Scientist: The target is quinol monooxygenase YgiN from Bacteroidota: MKVVRVHYTARPEFVATNQQNIAAIVKELKSLNHPGIKYTTWLLPDGKTFMHFDQFESEEAHLVLQNLASFKKFAEELNSSQLEVEPKLELLNLVASTEVYF

The starting nanobody, numbered sequentially, is: EVQLVESGGGVVQPGGSLRLSCAASGFTISSYVMYWYRQAAGIERELIAAIDVLGSTDYVDSVKGRFTISRDNSENTMYLQMNSLRAEDTGLYYCARAGFGDISLRPDESKISSWGQGTLVTVSS

Predicted complex (target, then binder):
Amino acid sequence: MKVVRVHYTARPEFVATNQQNIAAIVKELKSLNHPGIKYTTWLLPDGKTFMHFDQFESEEAHLVLQNLASFKKFAEELNSSQLEVEPKLELLNLVASTEVYF
Amino acid sequence: EVQLVESGGGVVQPGGSLRLSCAASGFTISSYVMYWYRQAAGIERELIAAIDVLGSTDYVDSVKGRFTISRDNSENTMYLQMNSLRAEDTGLYYCARAGFGDISLRPDESKISSWGQGTLVTVSS
Repeated sequence: MKVVRVHYTARPEFVATNQQNIAAIVKELKSLNHPGIKYTTWLLPDGKTFMHFDQFESEEAHLVLQNLASFKKFAEELNSSQLEVEPKLELLNLVASTEVYF
Repeated sequence: EVQLVESGGGVVQPGGSLRLSCAASGFTISSYVMYWYRQAAGIERELIAAIDVLGSTDYVDSVKGRFTISRDNSENTMYLQMNSLRAEDTGLYYCARAGFGDISLRPDESKISSWGQGTLVTVSS
């Protein structure tokens, strides 16, 4: 199991577009129904800092997300949006959960 | 502000070794695919090595087995160890960063989000 946290801060004018792009990823993932991917995004109280909490059964499951057309569009627009804080990616270790994972 | 600063270039005899460094600031180096490019006089800049967020590496055939790309996440620095240097390795060496979420080890150069200033390597007979 691979668990990834990504956080970044968008310019206010990009927030709505970023939310739409993330919603498109969620729609594509629901259609794909890949059992090894759990994709969750949170907006922090400042209304512009996004935190992704993504869980993958394997490295191959992570690559499936990264190869989605919706993910590529999201990444392309994020990279051109002049973020206030650049993305930081952290690998996490599970301590405990009430949820059953992979 | 994203910055990439290369160092470690110099003059070396054929068969010698150099280690290049690329110090990154304004971002976390392990969050991005990172590259080394080189440019000889009068020639287009060419990709020579890549390392992705998982640590997978790729090299062009002309450097494979002689050059090693690596990174030290605690120092936020990427390296290029160059061994068995040849005259044709002479050139200006650049580090480069992909856009976030780009996974290609062989990118279109137009997709590179940031470049360093370059460090000169001269292999003289």

Colleague: All structures and binding effects here are computed estimates, untested by experiment.

Scientist: Would you rate leucine 54 to arginine plus phenylalanine 100 to leucine as positive, negative or null for the nanobody's affinity?

Colleague: Negative, by prediction. Originally, binder Leu54 in CDR2 touches target Glu59, while Phe100 in CDR3 rests against target Val6, Leu78 and Pro87. The variant cannot be placed reliably, and neither replacement can be blamed alone.

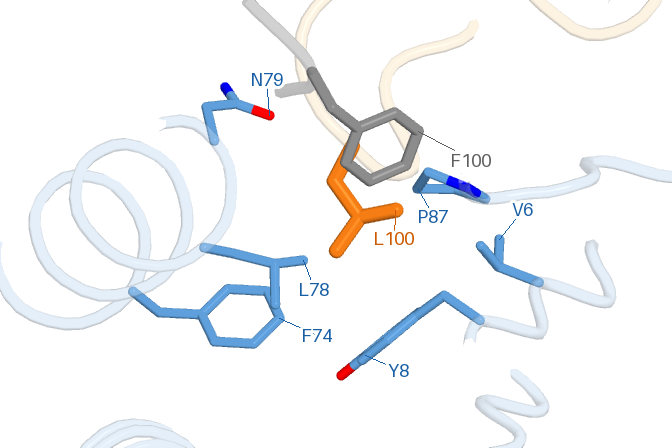
Phenylalanine 100 (gray) to leucine (orange) is shown with target Val6, Leu78 and Pro87 (blue). In every panel, a dashed line is a polar contact in that particular model; a bond that most other predictions lack is treated as absent in the text.

Scientist: What's the binding outcome of glycine 99 to proline?

Colleague: A large predicted improvement, making this the running best. Either residue only grazes target Asn79. Elsewhere, binder Thr28 and Ser31 gain contact with target Lys88, and binder Leu54 trades target Glu59 for Lys2. Proline restricts the backbone, so it may hold CDR3 in a favorable shape.

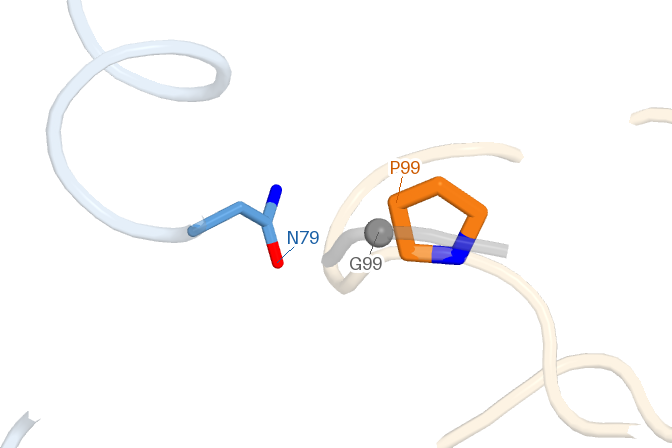
Glycine 99 to proline is shown beside target Asn79.

Scientist: Identify the impact of arginine 97 to glycine on binding strength.

Colleague: Predicted strength falls sharply. Binder Arg97, at the base of CDR3, forms a salt bridge with target Glu86. Glycine cannot supply that charge and may loosen the loop, which could explain why no dependable pose emerges.

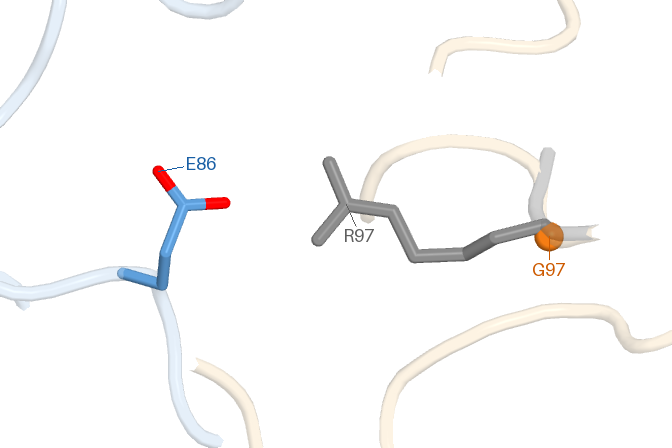
Arginine 97 to glycine is overlaid on the earlier pose beside target Glu86.

Scientist: Does glycine 101 to lysine weaken the interaction?

Colleague: Yes, greatly, according to the prediction. Gly101 in CDR3 only brushes target Gln66, and the variant has no trustworthy placement. A positive charge may be unwelcome here, but the contacts don't establish why.

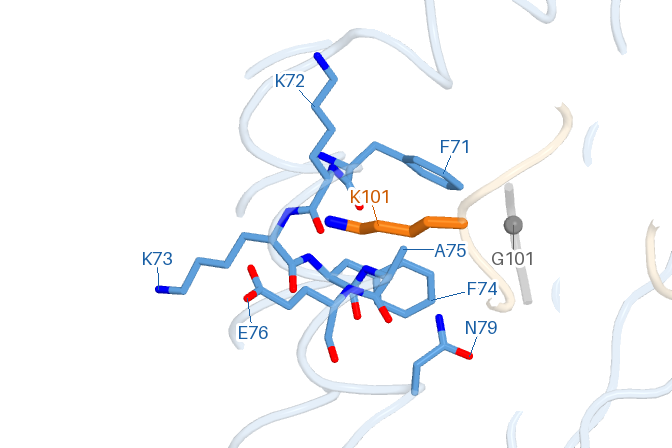
Glycine 101 to lysine is overlaid on the earlier pose near target Phe71, Lys72 and Ala75.

Scientist: Does the serine 31 to tyrosine variant bind more tightly than the running best?

Colleague: No, modeled binding is weaker. Ser31 in CDR1 lies against target Lys88 and Leu89, hydrogen bonding to the latter's backbone. Tyrosine reaches target Lys2, Val4, His62, Leu89 and Leu91, but loses that bond, and the pose shifts. The broader contact apparently doesn't make up for serine's close fit.

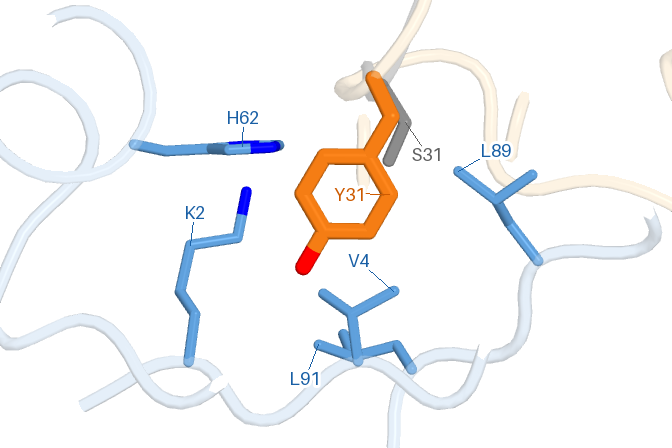
Serine 31 to tyrosine is shown in the new pose with target Lys2, His62 and Leu89.

Scientist: How would you rate phenylalanine 27 to arginine for affinity?

Colleague: Strongly negative, by prediction. Phe27 in CDR1 leans on target Glu86. Arginine forms a salt bridge there and touches target Lys88, but the binder moves: its Thr28 leaves Lys88, its Tyr32 loses a hydrogen bond to Glu86, and its Leu54 leaves target Lys2. That rearrangement seems to outweigh the added charge pair.

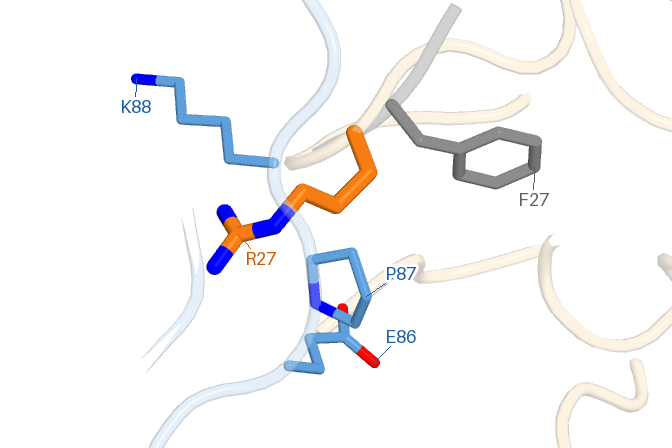
Phenylalanine 27 to arginine is shown in the new pose with target Glu86 and Lys88.

Scientist: What happens to binding with glycine 101 to histidine?

Colleague: No meaningful shift is predicted, so glycine stays. Histidine settles against target Phe71 and Ala75, where glycine contributes little. There appears to be room for a side chain along this helix, with little reward for filling it.

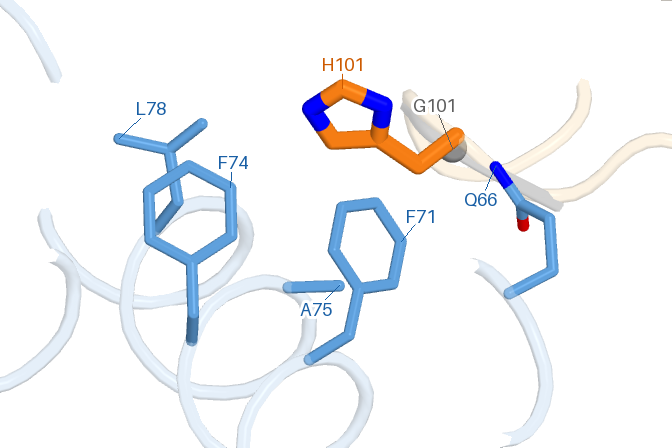
Glycine 101 to histidine is shown with target Phe71 and Ala75.

Scientist: What impact does phenylalanine 100 to lysine have on binding strength?

Colleague: Computed strength drops steeply. In the running best, Phe100 nestles among target Val6, Pro87 and Leu89, with its backbone hydrogen bonded to target Asn79. The variant finds no convincing pose, plausibly because burying a charge in this nonpolar patch is costly.

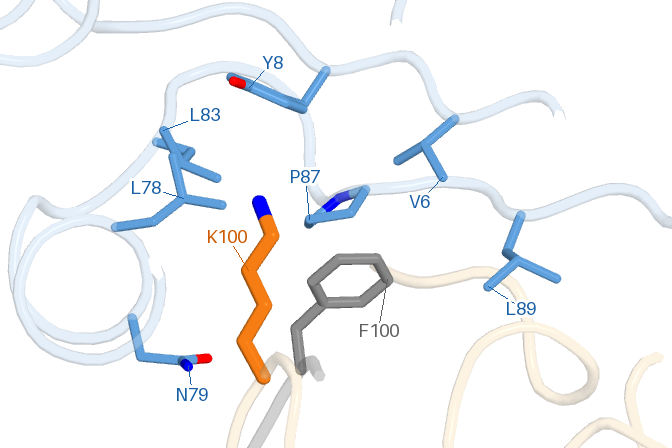
Phenylalanine 100 to lysine is overlaid on the earlier pose among target Val6, Pro87 and Leu89.

Scientist: Does valine 53 to tyrosine weaken the interaction?

Colleague: No, the predicted interaction is essentially unaffected, and valine stays. Val53 in CDR2 touches target Leu89. Tyrosine keeps that contact, adds target Leu91, and hydrogen bonds to target Lys2 and His62. However, binder Leu54 loses Lys2 and binder Phe100 loses Leu89, so gains and losses may cancel.

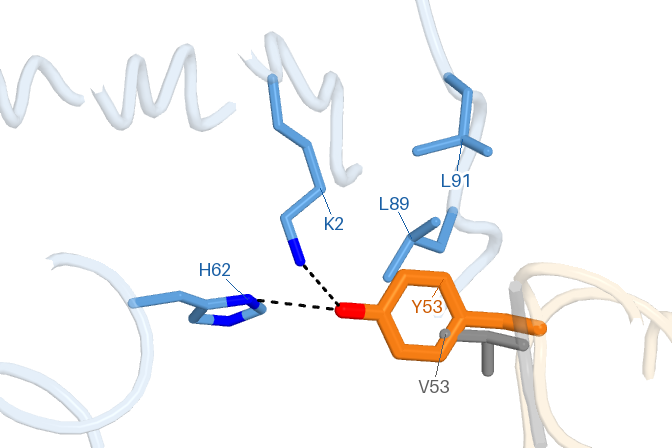
Valine 53 to tyrosine is shown with target Lys2, His62, Leu89 and Leu91.

Scientist: Does arginine 97 to glutamine give tighter binding than the running best?

Colleague: No, binding is expected to be weaker. The salt bridge to target Glu86 disappears, and the shorter, neutral glutamine makes no lasting contact. Together with the glycine variant, this suggests that the charge pair matters.

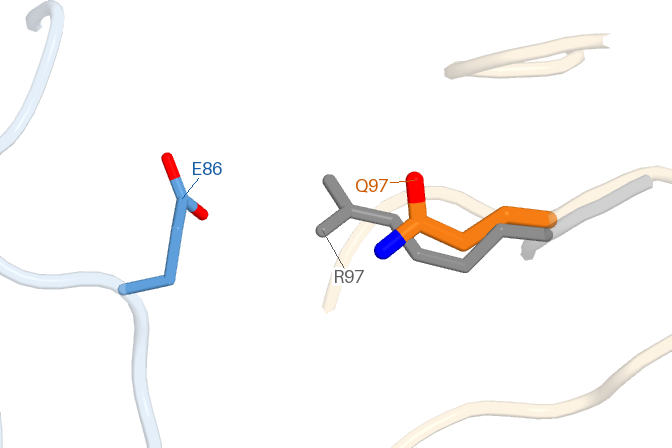
Arginine 97 to glutamine is shown beside target Glu86.

Scientist: Is tyrosine 32 to phenylalanine positive, negative or null for affinity?

Colleague: Positive, by prediction, and it joins Pro99 in the running best. Tyr32 in CDR1 hydrogen bonds to target Glu86, whereas phenylalanine, lacking the hydroxyl, rests on target Pro87. Nonpolar contact may be worth more here than a hydrogen bond that competes with water.

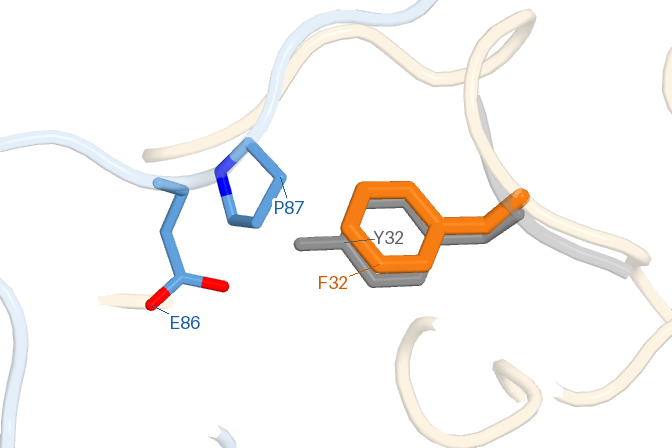
Tyrosine 32 to phenylalanine is shown with target Glu86 and Pro87.

Scientist: What's the binding outcome of serine 31 to isoleucine?

Colleague: A large predicted reduction. Isoleucine touches target Leu89 and Leu91 but loses serine's hydrogen bond to the Leu89 backbone. The binder shifts, pulling its Val2 and Phe27 off target Glu86 and its Thr28 off target Lys88. As with tyrosine, bulk seems to disrupt the fit along this strand.

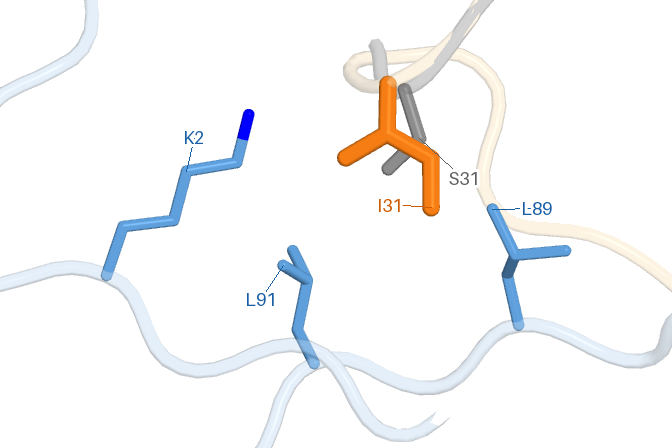
Serine 31 to isoleucine is shown in the new pose with target Leu89 and Leu91.

Scientist: Identify the impact of leucine 54 to glutamate together with isoleucine 103 to tyrosine.

Colleague: Predicted binding strength increases, and both enter the running best. Binder Leu54 touches target Lys2 and Leu91. Glutamate keeps Leu91 and forms a salt bridge with Lys2, though it sits near the like charge of target Glu59. In CDR3, Ile103 touches target Leu63 and Gln66, while the broader tyrosine spans His62, Gln66 and Leu89. Binder Phe100 also gains target Phe74. Either replacement could account for the benefit, or both.

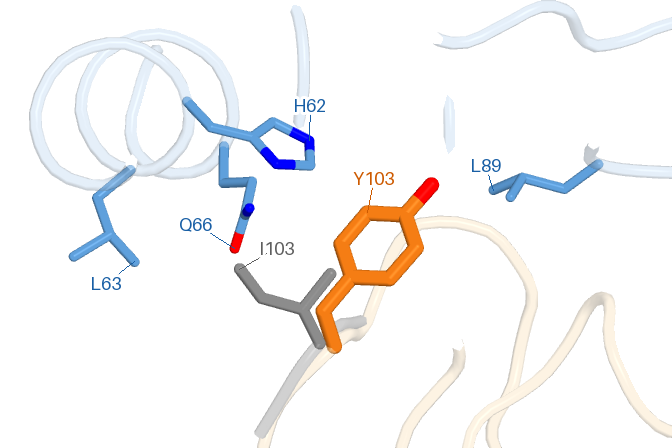
Isoleucine 103 to tyrosine is shown with target His62, Leu63, Gln66 and Leu89.

Scientist: Does phenylalanine 32 to isoleucine weaken the interaction?

Colleague: Yes, the modeled interaction weakens. The ring's contact with target Pro87 is lost, isoleucine finds no stable partner, and binder Phe100 loses target Phe74. Being nonpolar seems insufficient without the ring's reach and shape.

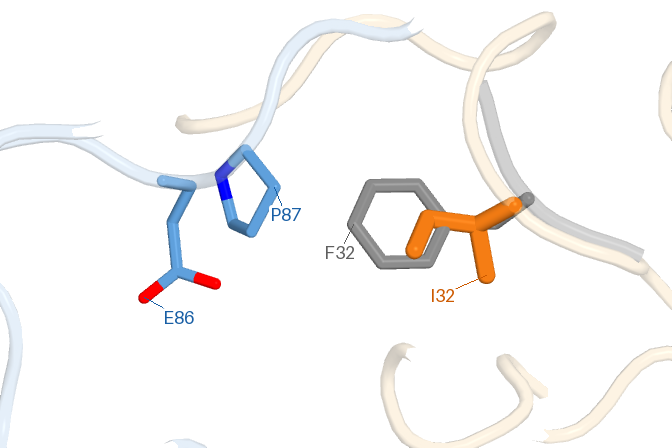
Phenylalanine 32 to isoleucine is shown with target Glu86 and Pro87.

Scientist: Does the glycine 101 to leucine variant bind more tightly than the running best?

Colleague: No, predicted binding is essentially unchanged, so glycine remains. It skims target Phe71, while leucine meets Phe71, Phe74 and Ala75. Meanwhile, binder Phe100 trades target Phe74 for Leu89, which binder Tyr103 loses, perhaps offsetting the gain. With leucine and histidine both tolerated, size alone is unlikely to explain the lysine result.

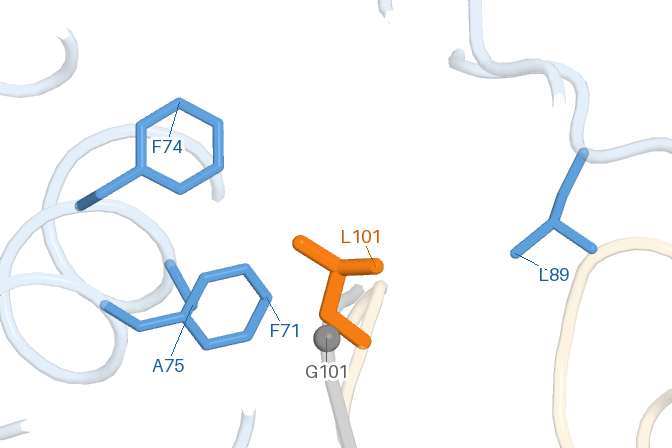
Glycine 101 to leucine is shown with target Phe71, Phe74 and Ala75.

Scientist: Rate valine 53 to tryptophan plus phenylalanine 100 to valine for affinity.

Colleague: Negative, by prediction. Tryptophan keeps target Leu89 and adds Lys2, Val4 and Leu91. Binder Val100 retains target Leu78, Pro87 and the hydrogen bond to Asn79, but no longer reaches Val6 or Phe74. An underfilled nonpolar patch is a plausible cause, although tryptophan may contribute.

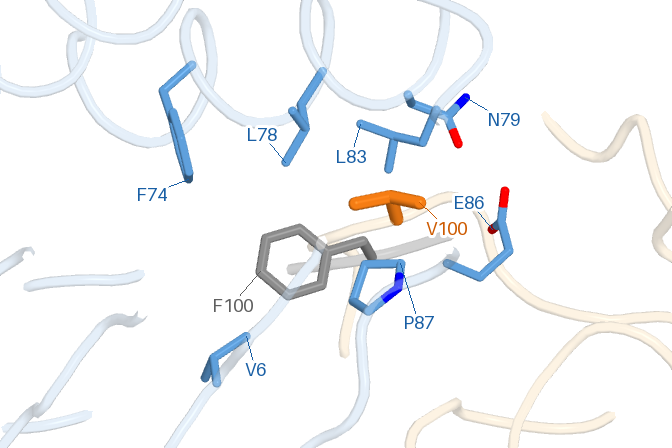
Phenylalanine 100 to valine is shown with target Val6, Phe74, Leu78 and Pro87.

Scientist: What happens to binding with valine 53 to glutamine plus phenylalanine 100 to alanine?

Colleague: A large reduction is predicted, with no credible pose. Glutamine puts a polar group where valine meets target Leu89, and alanine removes the ring that spans target Val6, Phe74, Leu78 and Pro87. Lost nonpolar contact probably matters, but the two effects can't be separated.

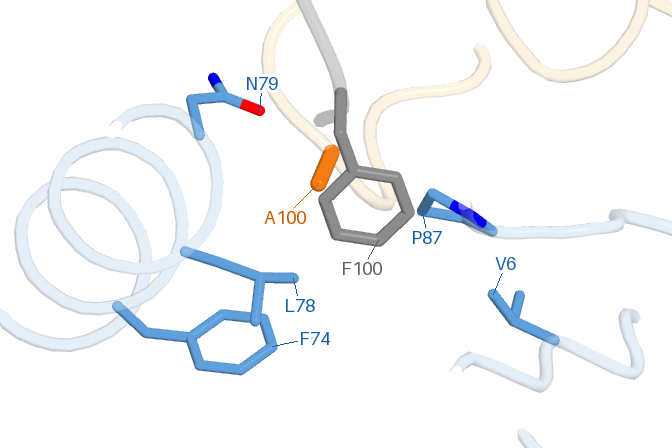
Phenylalanine 100 to alanine is shown with target Val6, Phe74, Leu78 and Pro87.

Scientist: Which design is best overall?

Colleague: The one combining glycine 99 to proline, tyrosine 32 to phenylalanine, leucine 54 to glutamate and isoleucine 103 to tyrosine. It is predicted to bind far better than the start, and its sequence is: EVQLVESGGGVVQPGGSLRLSCAASGFTISSFVMYWYRQAAGIERELIAAIDVEGSTDYVDSVKGRFTISRDNSENTMYLQMNSLRAEDTGLYYCARAPFGDYSLRPDESKISSWGQGTLVTVSS

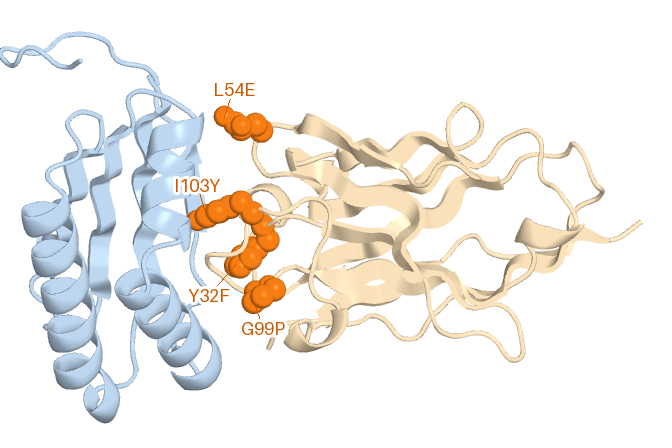
The final complex shows the target in pale blue, the binder in pale orange and the changed side chains as orange spheres.

Scientist: What does this target want from a binder?

Colleague: In CDR3, the predictions favor phenylalanine at 100 against target Val6, Phe74, Leu78 and Pro87, proline at 99, probably to brace the loop, and arginine at 97 to pair with target Glu86. In CDR1, they favor a small hydrogen-bonding serine at 31 against the target's Leu89 backbone, with phenylalanines at 27 and 32 resting on target Glu86 and Pro87. Glutamate at 54, facing target Lys2, and tyrosine at 103, beside target His62 and Gln66, are favored as a pair.

They argue against bulk at binder position 31, arginine at 27, isoleucine at 32, losing the charge at 97, and lysine at 100 or 101. Smaller nonpolar residues at 100 also look unfavorable, though they appear only alongside other replacements. Extra contact from tyrosine at 53, or histidine or leucine at 101, brings no predicted gain, so a new contact has to be weighed against whatever it displaces.